# Reshaping a Minibinder Against a Clostridial Sigma Subunit

## The two sequences and the site

The target is an RNA polymerase subunit sigma from Clostridiaceae, possibly shown as a single domain: MAKKTLKINNKEFNFNMTNRTIIELDDIYGNAGTIFDGLMNGKKFFSNAVKLLSVSCVEKKWSFDEMVDTLSSTALYSEVPSLAMAVFLDYIGVDKKEKN

The starting binder is a minibinder of 82 residues: NSPYPYELVLDLSDKGSSKAILEADTFEKIEKLYERWKYMLENPIRGAKEDGMPEEVVKAGEKNLAALKASFKKQEAKKAAQ

Predicted structure:
């Protein structure tokens, strides 16, 4: 089972990217493609990771500022980028149905 | 009706409460996911070093990259045993 979770203030939050997530990124930030390009190529990867996760959270809608202010520094630099990459890859990386 | 037999697992926190797990039904798919994730992790590590970011940032990236490689090695062993 794919699992993409982050513990914030002793609560577990789940993250999943959907078509709605992409549209929300476009609406909020003007170009979701820039966010994805940054994640793939290591450009502004902290801010792009937070942007992607803030709209991908299942349990709650985060603003960028709220997520930045809530994350510990350790979570930001050791957990968030790797998690955002997994959330992105889970969405785009599945090209075929599971075998049988 | 087997479950997804292949996976890549990163425990992002020491307590295992933050996790990133990707799954696939074939070795070829999990290998493709591994190569993409590895590529994405390698780029920010290189950028962080070039920009002179604190050693903690670089080390965290390197730890996650090493963990990803170890997770994929388990999938290679699983494939070879089939």
């Amino acid at each position: 089972m794919a699992k993409k979770t982050l513990k914030i203030n002793n609560k577990e939050f789940n993250f999943n990217m959907t078509n709605r997530t992409i549209i929300e990124l476009d609406d909020i930030y003007g170009n979701a493609g820039t966010i994805f390009d940054g994640l793939m190529n290591g450009k502004k990867f902290f801010s792009n990771a937070v942007k992607l996760l803030s709209v991908s959270c299942v349990e709650k809608k985060w603003s960028f500022d709220e997520m930045v202010d809530t994350l510990s520094s350790t979570a930001l630099y050791s957990e968030v980028p790797s998690l955002a990459m997994a959330v992105f890859l889970d969405y785009i990386g599945v090209d075929k149905k599971e075998k049988n | 009706n087997s479950p997804y037999p292949y996976e890549l697992v990163l425990d992002l926190s020491d307590k295992g409460s933050s996790k990133a797990i990707l799954e696939a039904d074939t070795f070829e798919k999990i290998e493709k996911l591994y190569e993409r994730w590895k590529y994405m992790l390698e780029n920010p590590i290189r950028g962080a070093k070039e920009d002179g970011m604190p050693e903690e940032v670089v080390k965290a990236g390197e730890k996650n990259l090493a963990a990803l490689k170890a997770s994929f090695k388990k999938q290679e062993a699983k494939k070879a045993a089939q």

The binder covers three neighbouring surfaces of the target. Its strand 2 runs along the target strand that holds Lys3 to Lys7, with Lys19 and Ile21 pairing backbone to backbone. Its helix 1 lies over a mostly nonpolar patch that includes target Met40, Met85, Ala86 and Leu89. Its helix 2 sits by target Tyr77 and Ser78. All structures and outcomes here are computed from models and interface scores, not measured in experiments.

Each mutant below is compared with the working design, meaning the best one so far.

## Strand 2, the Trp37 site and the N-terminal loop

Problem: Lys19 sits in the binder's strand 2 and Leu41 in its helix 1. What happens when one mutant carries Lys19 to Gln and Leu41 to His?

Solution: Predicted binding is much weaker, so the working design stays as it is. Lys19 had paired through its backbone with target Thr5, and Leu41 had packed against target Ser82 and Met85. The model places the mutant too uncertainly to show new contacts. Polar His is probably a poorer partner for Met85, but the two replacements cannot be separated.

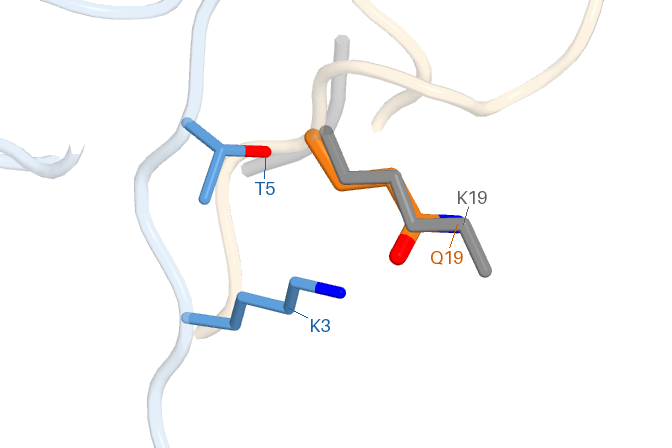
Lys19 to Gln, with the old side chain gray, the new one orange and target Lys3 and Thr5 blue; the mutant is laid onto the earlier design's pose. Each close-up shows one of several predicted models, with close polar atoms joined by dashes; some don't hold up in repeat predictions, and the text doesn't count them.

Problem: Trp37 lies in the middle of helix 1. Can Asn take its place?

Solution: This replacement is predicted to impair binding severely, and the working design is kept. Trp37 had covered target Met85, Ala86 and Leu89. No reliable position emerges for Asn37, but a small polar side chain is likely a poor substitute for a large aromatic one on this nonpolar surface.

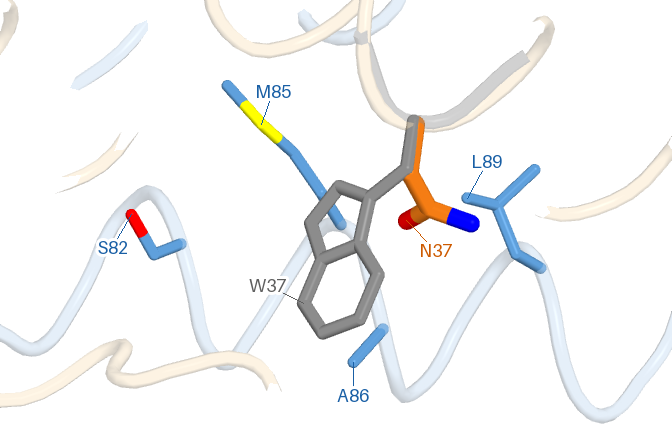
Trp37 to Asn, laid onto the earlier design's pose, with target Ser82, Met85, Ala86 and Leu89.

Problem: Pro5 is in the loop near the start of the binder. Does Pro5 to Glu matter?

Solution: Predicted binding is essentially unchanged, and the mutant is not carried forward. Neither Pro5 nor Glu5 holds a steady contact with the target, which probably explains the small effect. Elsewhere, binder Glu23 loses its packing on target Ala2, and binder Lys19 comes close to the like charge of target Lys3.

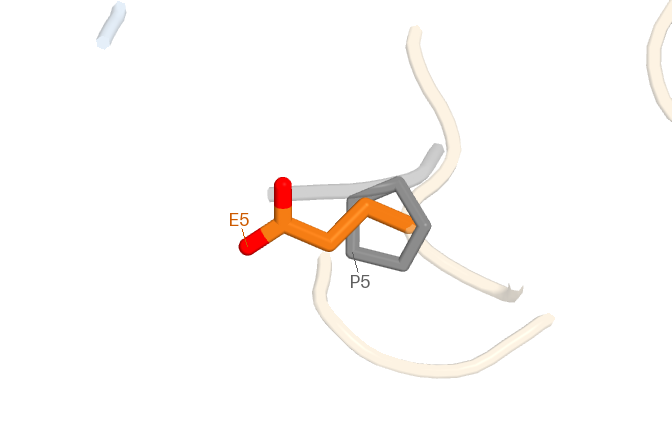
Pro5 to Glu, with no target residue close enough to be drawn.

## Helix 1 and its neighbours

Problem: Three helix 1 positions change together: Glu35 to Asp, Arg36 to Leu and Leu41 to Met. What is the combined effect?

Solution: The mutant brings a clear predicted gain and becomes the working design. Leu36 packs on target Leu89, as Arg36 did, while Met41 only grazes Ser82 and Met85, where Leu41 had packed. Position 35 has no steady contact before or after. Leu36 may suit nonpolar Leu89 better than a charged Arg does, but the gain belongs to the set. Binder Lys29 also gains a hydrogen bond to the backbone of target Asp95, and binder Tyr4 now packs on target Lys96.

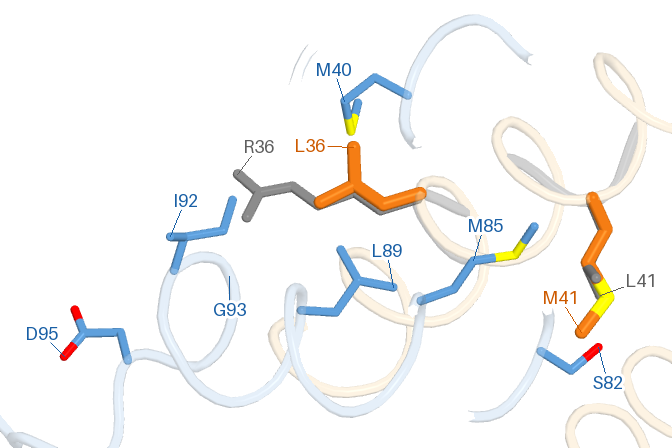
Arg36 to Leu and Leu41 to Met, with target Met40, Ser82, Met85, Leu89, Ile92, Gly93 and Asp95.

Problem: Ile21 in strand 2 becomes Val, and the new Leu36 in helix 1 becomes Lys. Is either side chain essential?

Solution: Predicted affinity hardly moves, and the working design stands. Val21 keeps the backbone pairing with target Lys3 and also packs on Ala2. Lys36 still packs on target Leu89, perhaps through the nonpolar part of its long chain. Binder Glu23 loses its contacts with target Met1, and Tyr4 loses Lys96, at no visible cost. Since the two replacements come together, one could be masking the other.

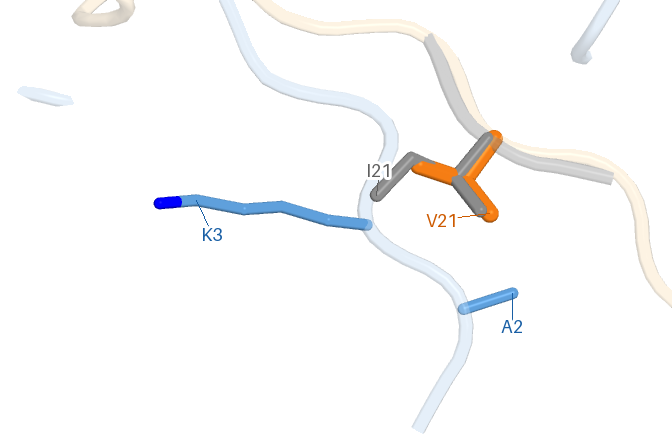
Ile21 to Val, with target Ala2 and Lys3.

Problem: Trp37 is tested again, this time as Trp37 to Phe. Is another aromatic ring enough?

Solution: No; the predicted loss is large, and Trp37 remains. Phe37 still packs on target Met85, Ala86 and Leu89, and on Ser82 as well, but the side chain's hydrogen bond to the backbone of Ser82 is gone. Binder Leu22 also loses its packing on target Leu89 and Asp90, and Ile21 loses Lys3. With so much packing kept at position 37 itself, the contacts do not fully explain the size of the drop.

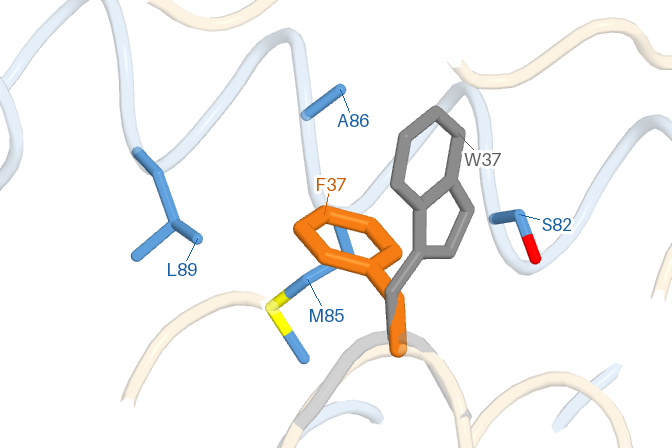
Trp37 to Phe, with the old binder laid onto the new pose and target Ser82, Met85, Ala86 and Leu89.

Problem: Leu33 sits one helical turn before Trp37. What does Leu33 to Ser do?

Solution: Predicted binding falls sharply, and the working design is unchanged. Leu33 had packed on target Val94, whereas Ser33 makes only slight contact with Leu89. A small polar side chain probably offers little to nonpolar Val94. Binder Glu23 also loses its hydrogen bonds to the backbone of target Met1 and Ala2, and Tyr4 loses Lys96.

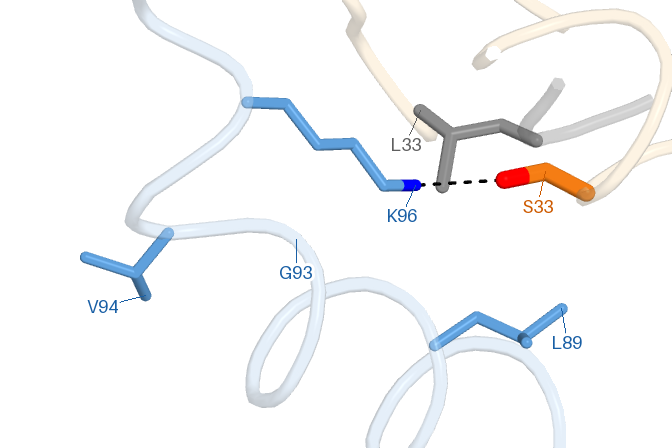
Leu33 to Ser, with target Leu89, Gly93, Val94 and Lys96.

Problem: Leu33 now becomes Phe, together with Asp25 to Asn in a loop and Asn64 to Asp in helix 2. How does this triple mutant fare?

Solution: A large loss is predicted, and none of the three is kept. Asp25 had only light contact with target Asp95, Lys96 and Glu98. Asn64 had been hydrogen-bonded to Ser82 and to the backbone of Ser78, and Leu33 had packed on Val94. The mutant's own contacts cannot be read with any trust, so the loss cannot be assigned to one replacement.

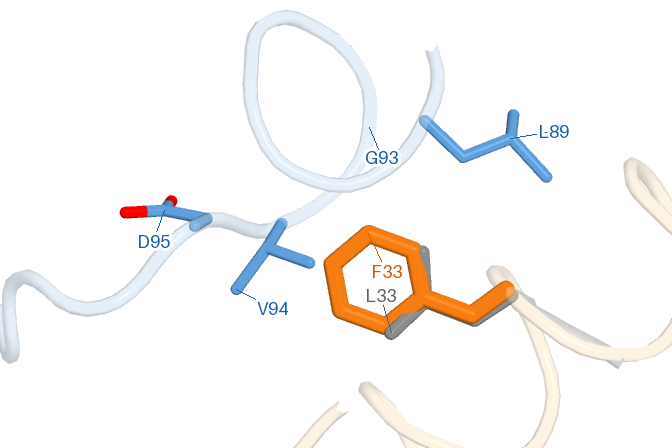
Leu33 to Phe, laid onto the earlier design's pose, with target Leu89, Gly93, Val94 and Asp95.

## Lys19, Leu12 and position 44

Problem: Lys19 is changed alone, to Glu. Can this strand position take the opposite charge?

Solution: It is predicted to impair binding badly, and Lys19 stays. Lys19 met target Thr5 through backbone hydrogen bonds, which any amino acid but proline could in principle make. The lost contacts therefore do not explain why the side chain matters so much, and the mutant has no dependable pose to consult.

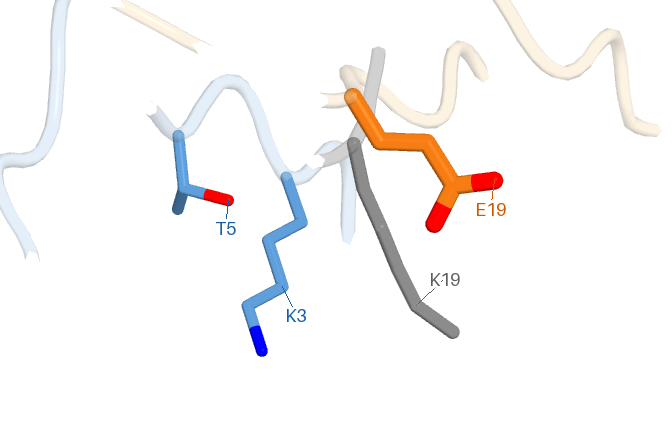
Lys19 to Glu, laid onto the earlier design's pose, with target Lys3 and Thr5.

Problem: Leu12, in a loop, becomes Gln while Leu33 becomes Val. Does the pair hold up?

Solution: Predicted affinity drops steeply, and both leucines remain. Leu12 had packed on target Glu79 and Leu83, and Leu33 on Val94. Polar Gln is probably a weaker match for Leu83, but the new contacts are unclear and the pair does not show which change costs more.

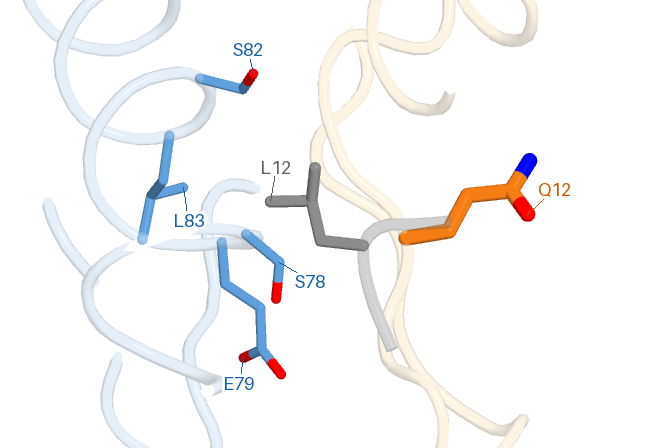
Leu12 to Gln, laid onto the earlier design's pose, with target Ser78, Glu79, Ser82 and Leu83.

Problem: Pro44 lies in the later part of helix 1. What does Pro44 to Tyr bring?

Solution: Predicted binding is clearly stronger, and Tyr44 enters the working design. Pro44 had packed on target Gly42 and Phe45; Tyr44 packs on Phe45, Phe46, Pro81 and Met85. The larger aromatic side chain likely covers more of this nonpolar pocket. The gain comes despite lost contacts elsewhere: binder Tyr39 with Asn41, Val57 with Phe46 and Tyr4 with Lys96.

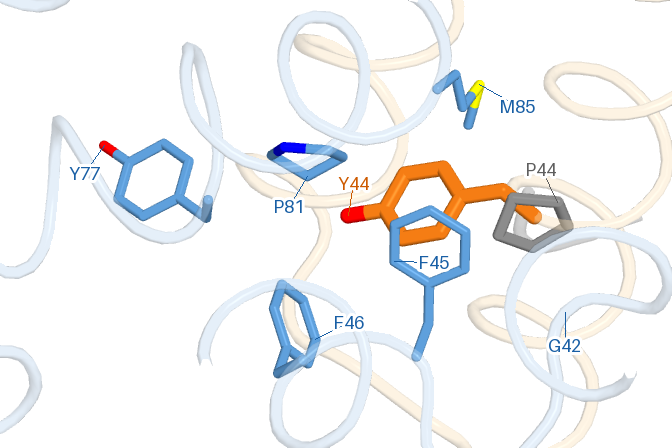
Pro44 to Tyr, with target Gly42, Phe45, Phe46, Tyr77, Pro81 and Met85.

Problem: Trp37 to Met is combined with Pro5 to Glu. Can a flexible nonpolar chain serve at position 37?

Solution: Predicted binding is about the same, and the working design keeps Trp37 and Pro5. Met37 packs on target Met85, Ala86 and Leu89, as Trp37 did, and also on Ser82. Its size and nonpolar character probably suit the patch. Yet Phe37 kept the same contacts and fared far worse, so packing alone does not settle what this position needs.

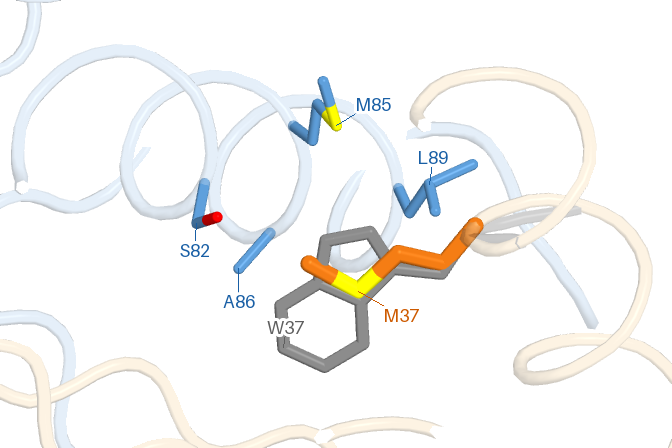
Trp37 to Met, with target Ser82, Met85, Ala86 and Leu89.

Problem: Tyr44 becomes Leu, alongside Leu10 to Val in strand 1 and Lys29 to Ile early in helix 1. Is the new aromatic side chain replaceable?

Solution: This mutant suffers a large predicted loss, and nothing is carried forward. Tyr44 had packed on target Phe45, Phe46, Pro81 and Met85, Lys29 on Val94, and Leu10 had merely brushed Ser82. Leu44 is smaller and not aromatic, which may contribute, but the pose is unreliable and the three effects are entangled.

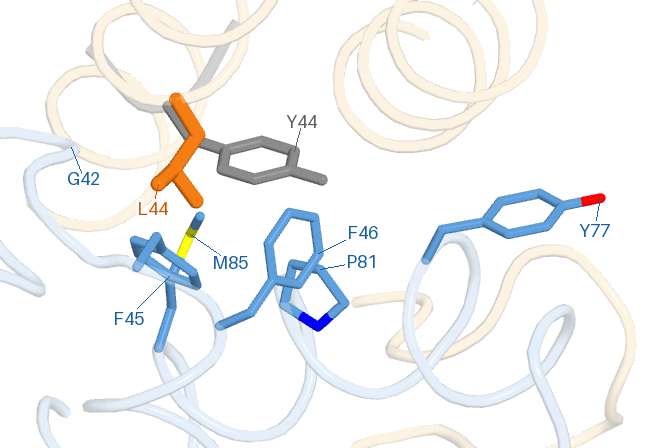
Tyr44 to Leu, laid onto the earlier design's pose, with target Gly42, Phe45, Phe46, Tyr77, Pro81 and Met85.

## Strand 2, the end of helix 1 and the N-terminal loop

Problem: Glu23 in strand 2 becomes Val, and Ala48 near the end of helix 1 becomes Leu. What do two nonpolar side chains do here?

Solution: The pair is predicted to improve binding plainly, and it joins the working design. Val23 gives up Glu23's hydrogen bonds to the backbone of target Met1 and Ala2 but still packs on both residues. Leu48 packs on target Phe46, where Ala48 had no steady contact; this new nonpolar contact probably helps, though the pair leaves each share unknown. Binder Lys29 also forms a salt bridge with target Asp95.

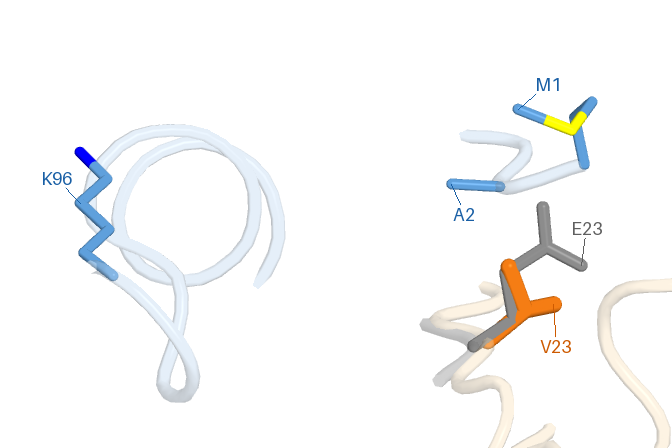
Glu23 to Val, with target Met1, Ala2 and Lys96.

Problem: Tyr4 in the N-terminal loop becomes Ile, and Ala20 in strand 2 becomes Trp. Is there room for the larger strand residue?

Solution: Predicted binding is greatly reduced, and the working design is retained. Ala20 had packed on target Leu83, while Tyr4 had no steady contact. Trp is far bulkier than Ala and may not fit in this strand, but no trustworthy pose shows where it goes.

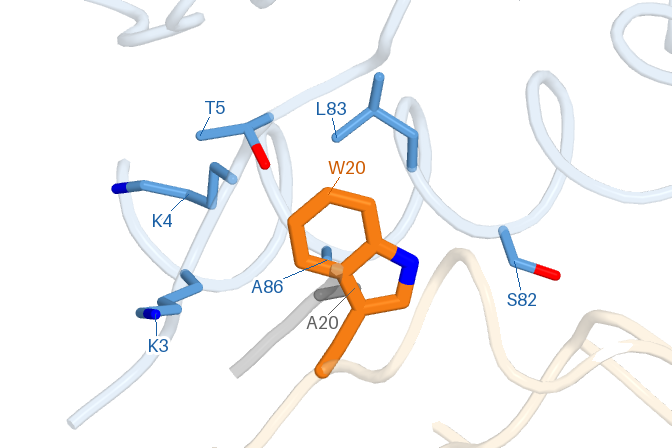
Ala20 to Trp, with target Lys3, Lys4, Thr5, Ser82, Leu83 and Ala86.

Problem: Leu48 is changed alone, to Tyr. Does an aromatic side chain work here as it does at position 44?

Solution: It does not: a severe predicted loss follows, and Leu48 stays. Leu48 had packed on target Phe46. Tyr is bulkier and more polar, which may suit this spot less well, but the mutant's placement is too uncertain to confirm that.

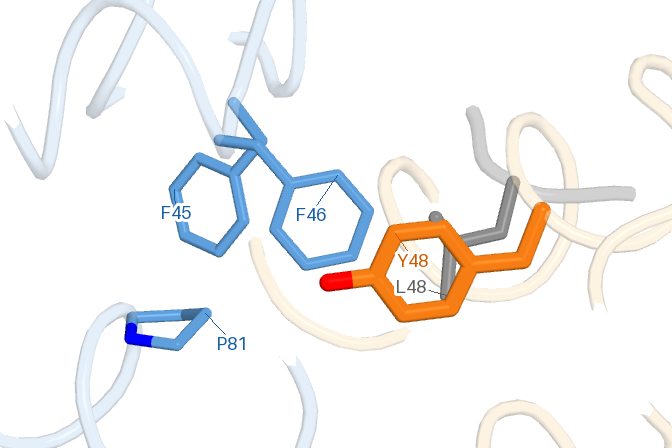
Leu48 to Tyr, with target Phe45, Phe46 and Pro81.

Problem: Tyr4 to Phe removes only a hydroxyl group. Does the loop notice?

Solution: Predicted affinity is practically unchanged, and Tyr4 is kept. Neither side chain has a steady target contact, which fits the result. The salt bridge between binder Lys29 and target Asp95 disappears without a visible penalty, so it is probably not decisive.

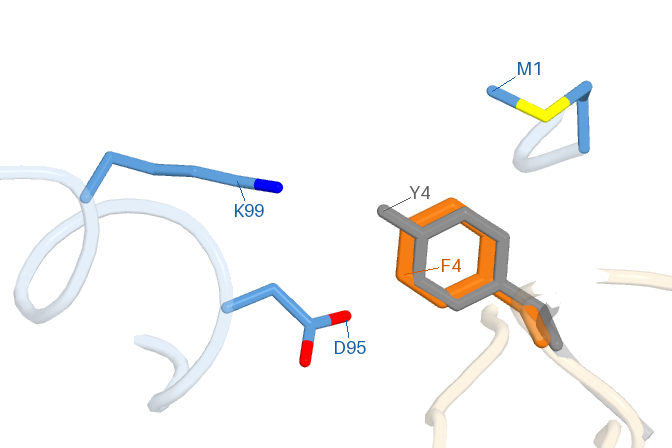
Tyr4 to Phe, with target Met1, Asp95 and Lys99.

Problem: Two neighbours in strand 2 change together: Ile21 to Leu and Leu22 to Tyr. Can the strand absorb both?

Solution: Predicted binding is weaker, by a plain margin, and the working design is not altered. Leu21 keeps the backbone pairing with target Lys3 but loses its packing there. Tyr22 gains hydrogen bonds to the backbone of target Ala86 and Asp90 but no longer packs on Leu89. Losing nonpolar contact may outweigh the new polar ones, though the pair cannot show which replacement is responsible.

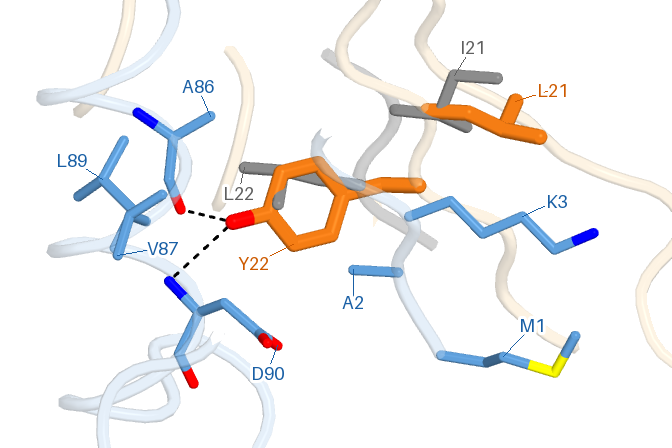
Leu22 to Tyr and Ile21 to Leu, with target Met1, Ala2, Lys3, Ala86, Val87, Leu89 and Asp90.

## The final design

The best design carries six replacements: Glu23 to Val, Glu35 to Asp, Arg36 to Leu, Leu41 to Met, Pro44 to Tyr and Ala48 to Leu. Its predicted binding is far stronger than that of the starting binder: NSPYPYELVLDLSDKGSSKAILVADTFEKIEKLYDLWKYMMENYIRGLKEDGMPEEVVKAGEKNLAALKASFKKQEAKKAAQ

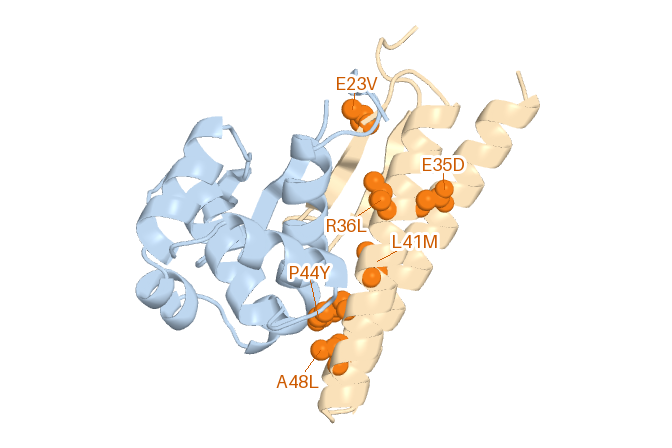
The whole final complex, with the target pale blue, the binder pale orange and the side chains that differ from the start shown as orange spheres.

## What this target wants from a binder

The predictions favor a paired strand edge beside a nonpolar helix. In strand 2, they favor keeping Lys19: Glu alone is very costly, and Gln fails in company with another change, for reasons the contacts leave open. Position 21 appears to accept Val, while Leu is tested only in a weaker pair.

Along helix 1, they favor Trp37 over target Met85, Ala86 and Leu89. Met seems tolerable there, but Asn and Phe are not. Leu33 is best kept against Val94; Ser is clearly poor, while Phe and Val are tested only alongside other changes. Position 36 tolerates Leu or Lys.

Near target Phe45 and Phe46, they favor a large aromatic Tyr at position 44, the one gain traced to a single replacement, and a Leu rather than a Tyr at 48. Positions 4 and 5 in the loop matter little, judging by Tyr4 to Phe and Pro5 to Glu.

What to avoid is small polar side chains at 33 and 37, and reversed charge at 19. Bulk at position 20 and polarity at 12 are also suspect, though each is tested only in combination.